Designing a minibinder against a MarR family regulator

The starting design was an 85-residue helical minibinder, lying mainly with its second helix against a MarR family DNA-binding transcriptional regulator from Bacillota. No binding was measured; all structures and effects described here came from computational prediction.

Target: MHKKPTSCYCLKLRRTTGNLTRFYDKMLEPSEVTVSQYGLLLNISKAENGSLRELADMAELDRSTLARNIKPLIKKRLVCDTKADGARDSKLVLTRDGEKTLLQAAGLWSKAQEKIKEALGENGIIELEKMLKALEAL

Starting binder: MEVVAEYLVRDDLVDAQKNVAFNLAKRFLRNPLESGDPSLSPEERERLREKLAIASRPPEELTQAEKRALAEEVAEMDRERRAAQ

Predicted complex (target, then binder):
């Protein structure tokens, strides 16, 4: 990456978010899911119905994007669709392997959270949250 | 459910893992009631409702003995459900 005197805050945040995602994915490697996949498994565990509509709303994704992101989890046998024959909507649930993976990933995720707290310090986390809240108010 | 039952009683978990384990147990207990599973007897439905009420309390309000009892019931129900399939 070449060094440039950029002042675009949007591009800076986008690059930082990409770095942060890679850090979480590396921390989650023993669970064999990415942080995005961890989030999907967590949402499935919290879902009332497990429909694609419900899960898309929880993840703030359109239904086609969610369906595409769920497919690898079904192929890994972490998620299965228990839709009754003739039912209009999917009913996604965690398999036993999905439950085990989610529990393992939650522990790894928590360690990644601790690393962020360590890197920024208590005051750094407070300031980060204030900055994020200020940006959301725009 | 065997892994979830183990996690319900462990005292070395971070909050994220505790929350996941209890949510999975609650969903396991709730799903047969909501689906109207015709294989459940009235007695089994009442048993599930009673355990769902316990699992719906905040985990920090449960004693270790209550957690063990919940874990044993979840594991037993899972075994019974699999044996019926």
């Amino acid at each position: 990456m070449h060094k440039k005197p950029t002042s675009c805050y949007c591009l800076k945040l986008r690059r930082t978010t990409g770095n942060l995602t890679r850090f979480y994915d590396k921390m989650l490697e023993p669970s064999e899911v990415t942080v995005s996949q961890y989030g999907l498994l967590l949402n499935i565990s919290k879902a009332e119905n497990g429909s694609l509509r419900e899960l898309a709303d929880m993840a703030e994704l359109d239904r086609s994007t969610l369906a595409r992101n769920i497919k690898p989890l079904i192929k890994k046998r972490l998620v299965c669709d228990t839709k009754a024959d003739g039912a209009r909507d999917s009913k996604l649930v965690l398999t036993r392997d999905g439950e085990k993976t989610l529990l393992q990933a939650a522990g790894l995720w928590s360690k990644a959270q601790e690393k962020i707290k360590e890197a920024l310090g208590e005051n750094g986390i407070i300031e980060l949250e204030k900055m994020l809240k200020a940006l959301e108010a725009l | 459910m065997e892994v979830v039952a183990e996690y319900l009683v462990r005292d070395d978990l971070v909050d994220a893992q505790k929350n996941v384990a209890f949510n999975l147990a609650k969903r396991f207990l709730r799903n047969p009631l909501e689906s109207g599973d015709p294989s459940l007897s009235p007695e089994e439905r009442e048993r599930l409702r009673e355990k769902l009420a316990i699992a719906s309390r905040p985990p920090e309000e449960l004693t270790q003995a209550e957690k063990r009892a919940l874990a044993e019931e979840v594991a037993e129900m899972d075994r019974e459900r699999r044996a019926a399939q």

Along that helix, binder Ala16, Gln17, Val20 and Leu24 rested against the target helix running from Glu99 to Trp109, while binder Arg27 hydrogen-bonded to the backbone of target Ile44 and Ala47. From the first helix, Val3 met target Lys100 and Tyr7 met target Leu103. Each trial changed the working design, meaning the best so far, and was compared with it.

In trial 1, relative to the starting design, p.Ala16Leu, p.Gln17Val and p.Val20Leu together made the predicted interaction much weaker. The original residues had covered target Leu102, Leu103, Ala106, Gly107 and Trp109, but the variant could not be placed reliably. Crowding by the larger leucines is plausible, though no single substitution could be blamed.

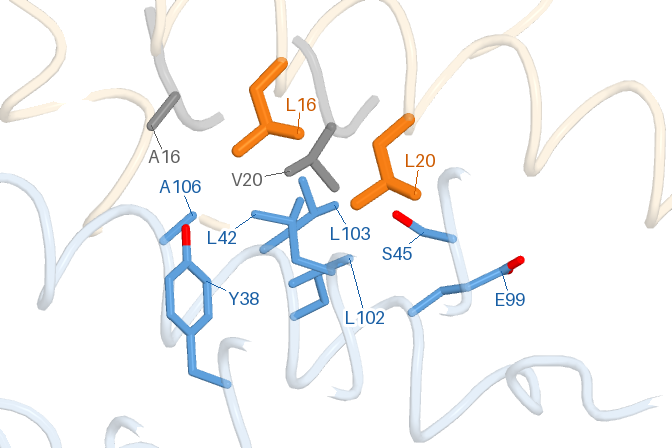
Substitutions p.Val20Leu and p.Ala16Leu near target Leu102, Leu103 and Ala106, with old side chains gray, new ones orange and target residues blue. The close-ups each come from a single predicted structure, whose polar contacts are dashed; some don't hold up in repeat predictions, and the text doesn't count them.

Where p.Met1Tyr was made, in trial 2, predicted affinity fell sharply. The terminal methionine had only grazed target Arg96 and Glu99, whereas tyrosine hydrogen-bonded to Glu99. However, binder Glu2 lost its salt bridge to Arg96 and binder Val4 left Glu99, so the new bond may have come at its neighbours' expense.

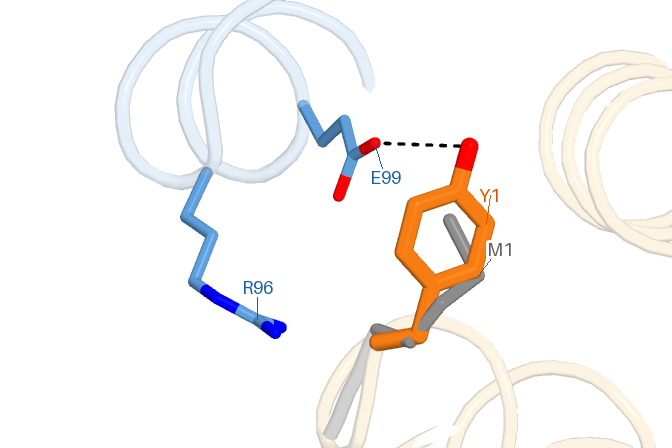
Substitution p.Met1Tyr beside target Arg96 and Glu99.

For this binder, p.Asn23Phe in trial 3 was predicted to hinder binding. The second-helix asparagine had brushed target Ser45 and Lys46, and the ring lay against Lys46. This polar patch may offer little reward for a large hydrophobic group.

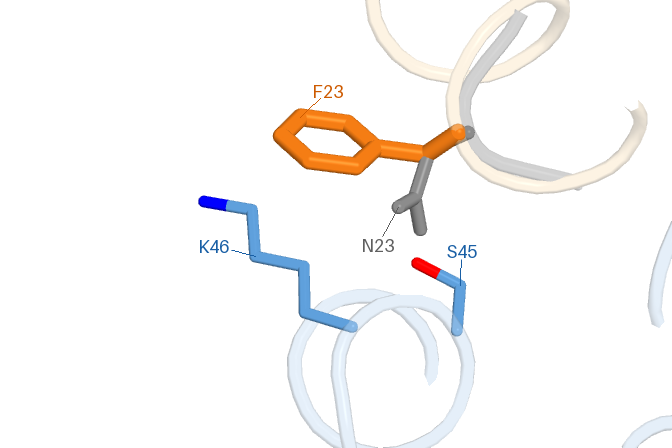
Substitution p.Asn23Phe beside target Ser45 and Lys46.

As a result of p.Gln17Glu, p.Arg27Gln and p.Leu70Val in trial 4, predicted affinity was gained, and all three entered the working design. Gln27 kept arginine's hydrogen bonds to the backbone of target Ile44 and Ala47 and added one to that of Ser45, which binder Asn23 now also met. An amide can both donate and accept hydrogen bonds, which may suit exposed backbone. Glu17 stayed against target Ala106 and Gly107 but lost the bond to the Leu103 backbone. Position 70, in the fourth helix, made no lasting target contact either way. This trial alone could not apportion the credit.

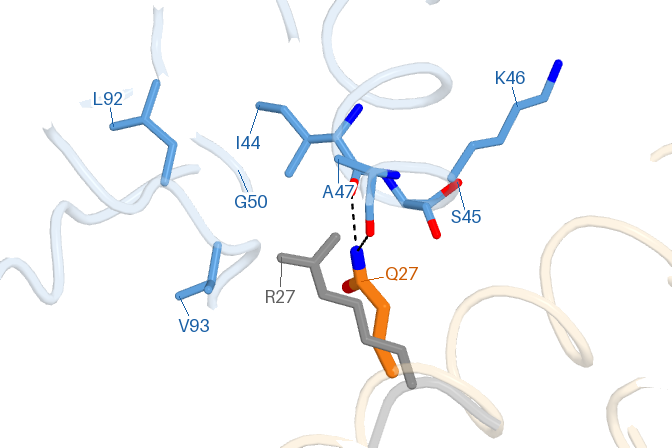
Substitution p.Arg27Gln with target Ile44, Ser45 and Ala47.

With p.Met1Tyr, p.Ala16Asp and p.Leu24Tyr in trial 5, affinity was expected to decrease greatly, and no dependable binding arrangement emerged. Met1 and Leu24 had both touched target Glu99, and Ala16 had sat against Ala106 and Trp109. Charge at position 16 or bulk at 24 could have interfered, but Tyr1 had already fared badly alone.

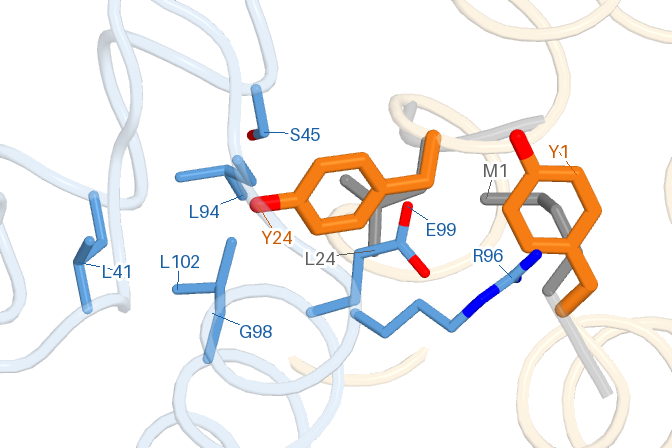
Substitutions p.Leu24Tyr and p.Met1Tyr, laid onto the earlier design's pose, near target Ser45, Arg96 and Glu99.

Variant p.Glu17Gln, in trial 6, was predicted to preserve affinity, and Glu17 stayed. The reversion restored the hydrogen bond to the backbone of target Leu103 while retaining contact with Ala106 and Gly107. That bond apparently mattered little, suggesting that trial 4 owed its gain to the other substitutions, more plausibly Gln27 at the interface.

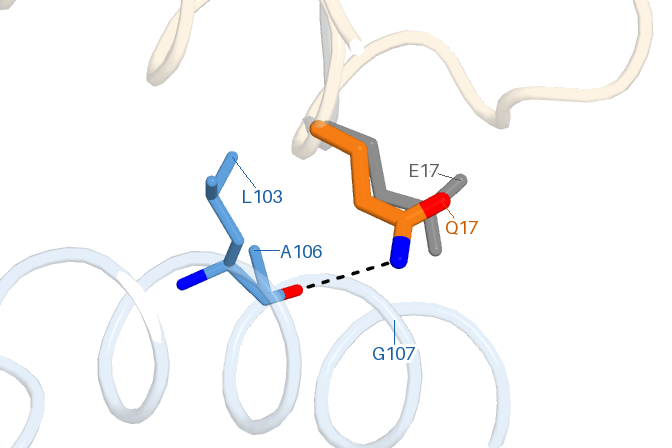
Substitution p.Glu17Gln with target Leu103, Ala106 and Gly107.

Relative to the working design, p.Val3Met, p.Glu17Asp and p.Ala21Asn in trial 7 made the modelled interaction far weaker, leaving its geometry uncertain. The original residues had lain against target Lys100, against Ala106 and Gly107, and lightly against Leu103, respectively. Aspartate and asparagine favor helices less than the residues they replaced, which may have unsettled the second helix.

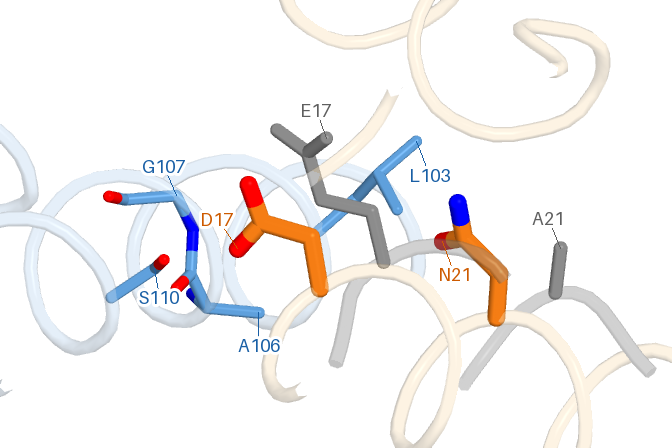
Substitutions p.Glu17Asp and p.Ala21Asn near target Leu103, Ala106 and Gly107.

Where p.Val20Glu was made, in trial 8, computed affinity dropped steeply, and the binder found no convincing position. Valine had nestled against target Leu102 and Leu103. Burying a carboxylate there would probably strip it of water without supplying a polar partner.

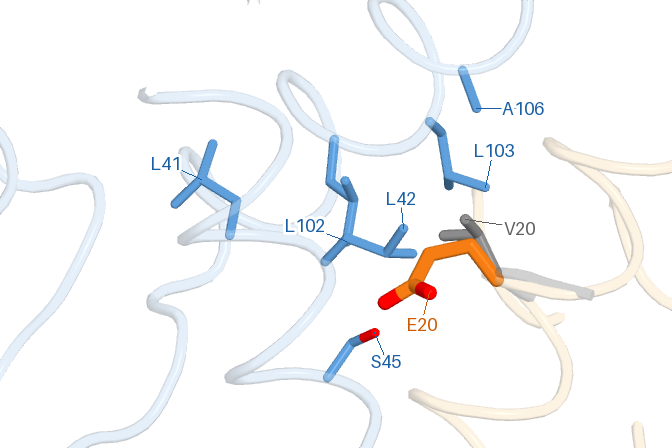
Substitution p.Val20Glu, laid onto the earlier design's pose, near target Leu102 and Leu103.

In trial 9, p.Thr63Ser was predicted to be binding-neutral and was not kept. Neither residue at this binder loop position engaged the target, consistent with a conservative change outside the interface.

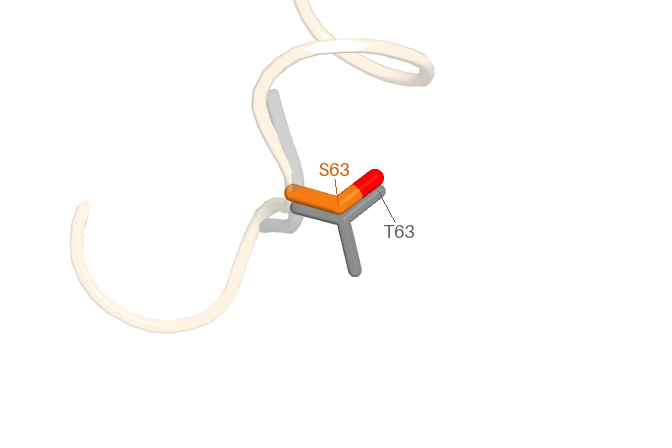
Substitution p.Thr63Ser, with no target residue close enough to draw.

As a result of p.Phe28Arg in trial 10, predicted affinity rose, and the substitution was carried forward. Phenylalanine on the second helix had made no sustained target contact. Arginine formed a salt bridge with target Glu99 and lay alongside Arg96, the attraction apparently outweighing the nearby like charge. Binder Leu24 also shifted from target Ser45 to Leu103, a better hydrophobic match, while Met1 lost its backbone hydrogen bond to Glu99.

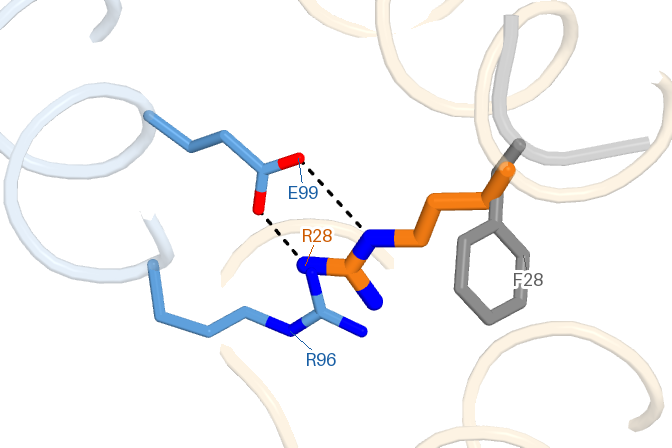
Substitution p.Phe28Arg with target Arg96 and Glu99.

With p.Lys67Arg in trial 11, affinity was expected to stay put, and the working design stood. This fourth-helix position kept its positive charge and had no persistent partner on the target before or after.

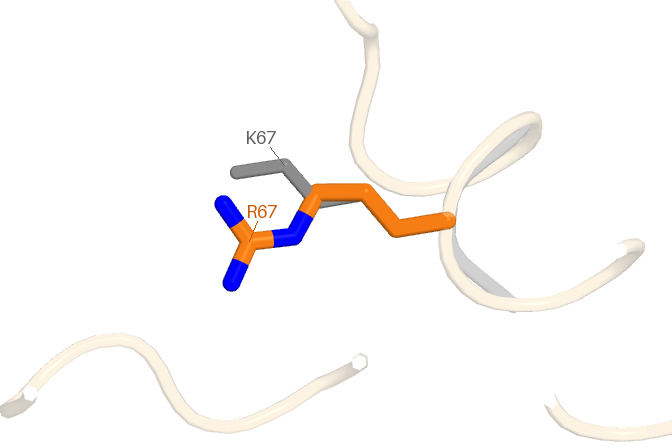
Substitution p.Lys67Arg, with no target residue near enough to show.

Variant p.Asn23Phe, made on the current working design in trial 12, was predicted to lower affinity. Asparagine had rested against target Ser45, whereas phenylalanine spread across Leu42, Ser45 and Lys46. Binder Glu2 regained its salt bridge to target Arg96, while binder Arg81 stopped leaning on that residue. As in trial 3, more contact from the ring brought no benefit, suggesting that this site prefers something small or polar.

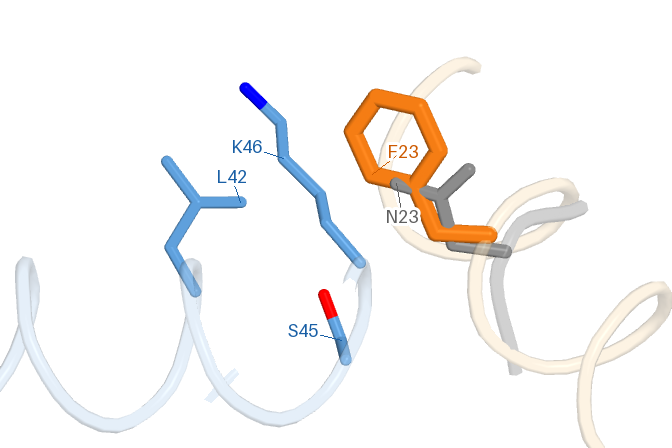
Substitution p.Asn23Phe with target Leu42, Ser45 and Lys46.

Relative to the working design, p.Arg81Tyr in trial 13 left the predicted interaction neither stronger nor weaker, and was not adopted. From the fourth helix, tyrosine lay against target Arg96 as arginine had, without the like charge. Any repulsion there was therefore probably minor.

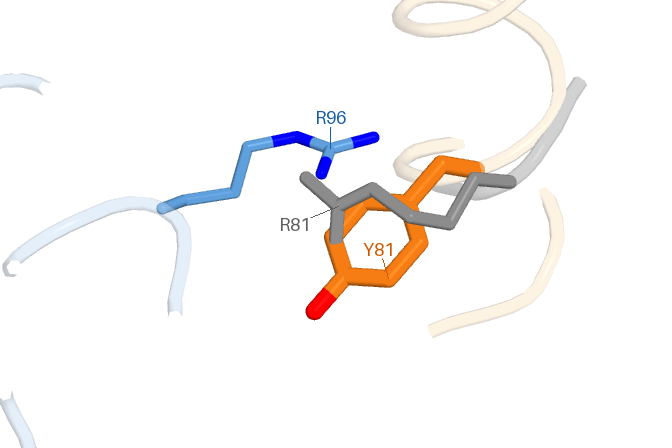
Substitution p.Arg81Tyr beside target Arg96.

Where p.Arg28Ser was made, in trial 14, modelled affinity slipped. The short serine reached neither target Glu99 nor Arg96, and binder Arg81 also lost its close fit with Arg96. Since phenylalanine and serine both trailed arginine, the salt bridge was the likely advantage at position 28.

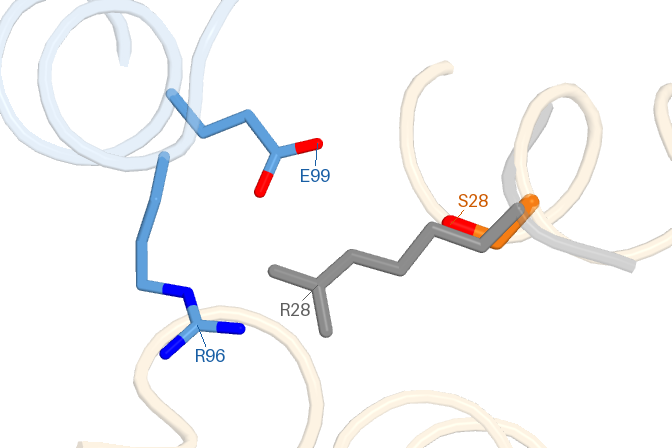
Substitution p.Arg28Ser near target Arg96 and Glu99.

For this binder, p.Tyr7Thr, p.Asp78Gln and p.Arg81Gln in trial 15 were predicted to hinder binding severely. Threonine scarcely reached target Leu103, which tyrosine had covered. Both fourth-helix glutamines hydrogen-bonded to target Arg96, but the salt bridge from binder Asp78 was gone. Lost hydrophobic cover and lost charge pairing were both plausible causes, and the trial could not separate them.

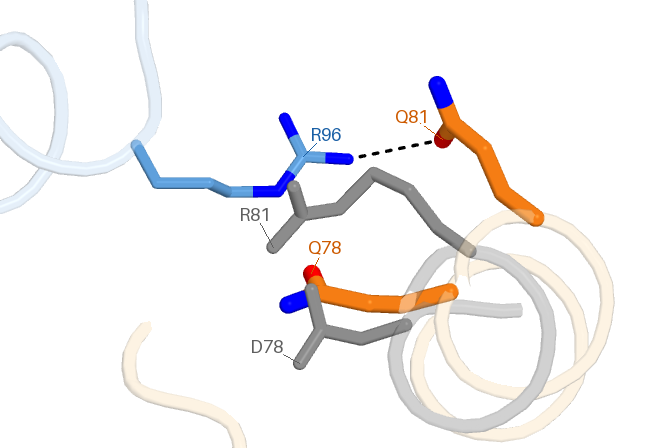
Substitutions p.Asp78Gln and p.Arg81Gln with target Arg96.

As a result of p.Val20Ala in trial 16, predicted affinity was neither gained nor lost, and valine stayed. Alanine touched target Leu102 but no longer Leu103, while binder Leu24 picked up Leu102, perhaps compensating. The position thus tolerated a smaller nonpolar residue far better than the glutamate of trial 8.

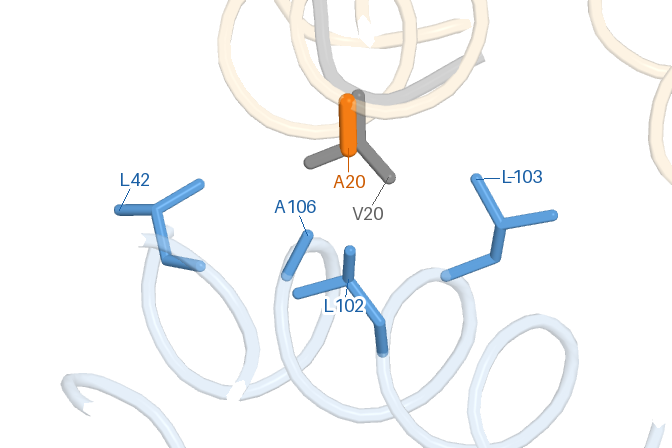
Substitution p.Val20Ala with target Leu102 and Leu103.

With p.Val14Ser in trial 17, affinity was expected to increase, and serine joined the working design. In the loop before the second helix, valine had by then been only skimming target Ser110. Serine hydrogen-bonded to it, presumably a better match for a hydroxyl at the interface edge, although binder Ala16 lost contact with target Ala106.

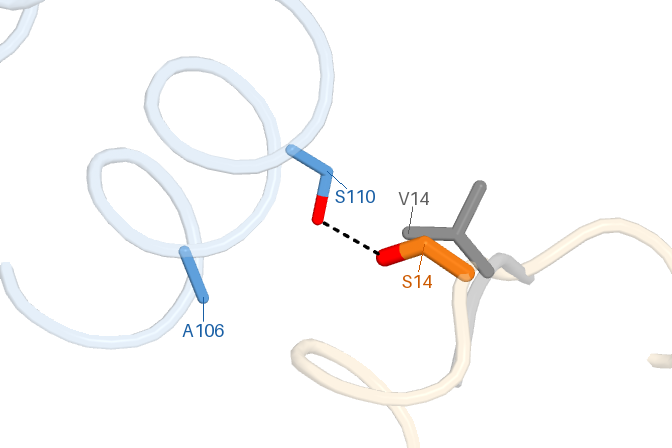
Substitution p.Val14Ser with target Ala106 and Ser110.

The variant combining p.Ala16Val, p.Glu17Val and p.Arg81Ile, in trial 18, was predicted to lower affinity. Val16 still met target Trp109, but Val17 kept only Ala106, losing Gly107, and Ile81 hardly reached Arg96. Thinner contact or the poorer helix propensity of valine could explain this, though no substitution was isolated.

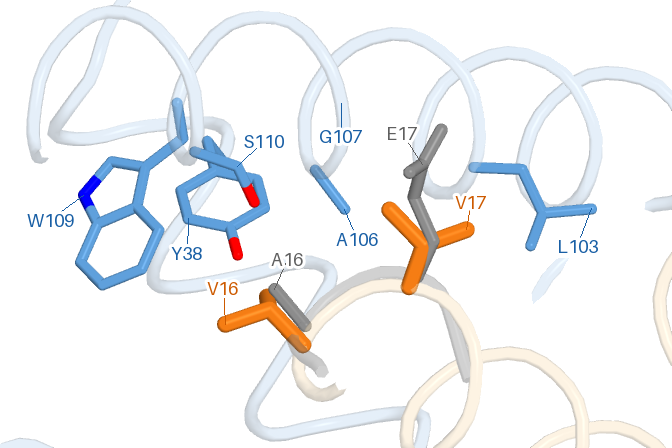
Substitutions p.Ala16Val and p.Glu17Val near target Ala106, Gly107 and Trp109.

The best design overall came from trial 17 and carried p.Val14Ser, p.Gln17Glu, p.Arg27Gln, p.Phe28Arg and p.Leu70Val. It was predicted to bind far better than the starting design, with a confidently modelled interface.

Final binder: MEVVAEYLVRDDLSDAEKNVAFNLAKQRLRNPLESGDPSLSPEERERLREKLAIASRPPEELTQAEKRAVAEEVAEMDRERRAAQ

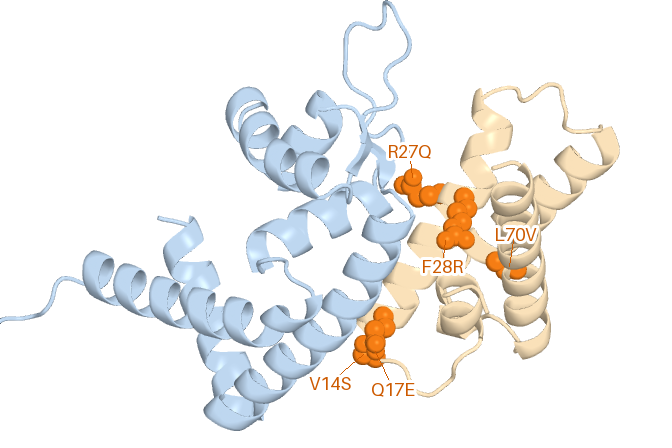
The final complex, with the target pale blue, the binder pale orange and side chains that differ from the start as orange spheres.

Overall, the predictions favored a nonpolar centre bordered by well-matched polar groups. Binder Val3, Tyr7, Val20 and Leu24 covered target Leu103, with valine or alanine at position 20 meeting Leu102. Ala16 sat against target Trp109, and either glutamate or glutamine served at 17. At the edges, the favored residues were serine at 14 for target Ser110, arginine at 28 for target Glu99 and, less directly tested, glutamine at 27 for the backbone of target Ile44, Ser45 and Ala47 and aspartate at 78 for target Arg96.

The predictions argued against glutamate at binder position 20, phenylalanine at 23, tyrosine at 1 and giving up arginine at 28. Larger or charged residues at 16, and valine or aspartate at 17, appeared only in losing combinations, so they remained suspect without being individually implicated.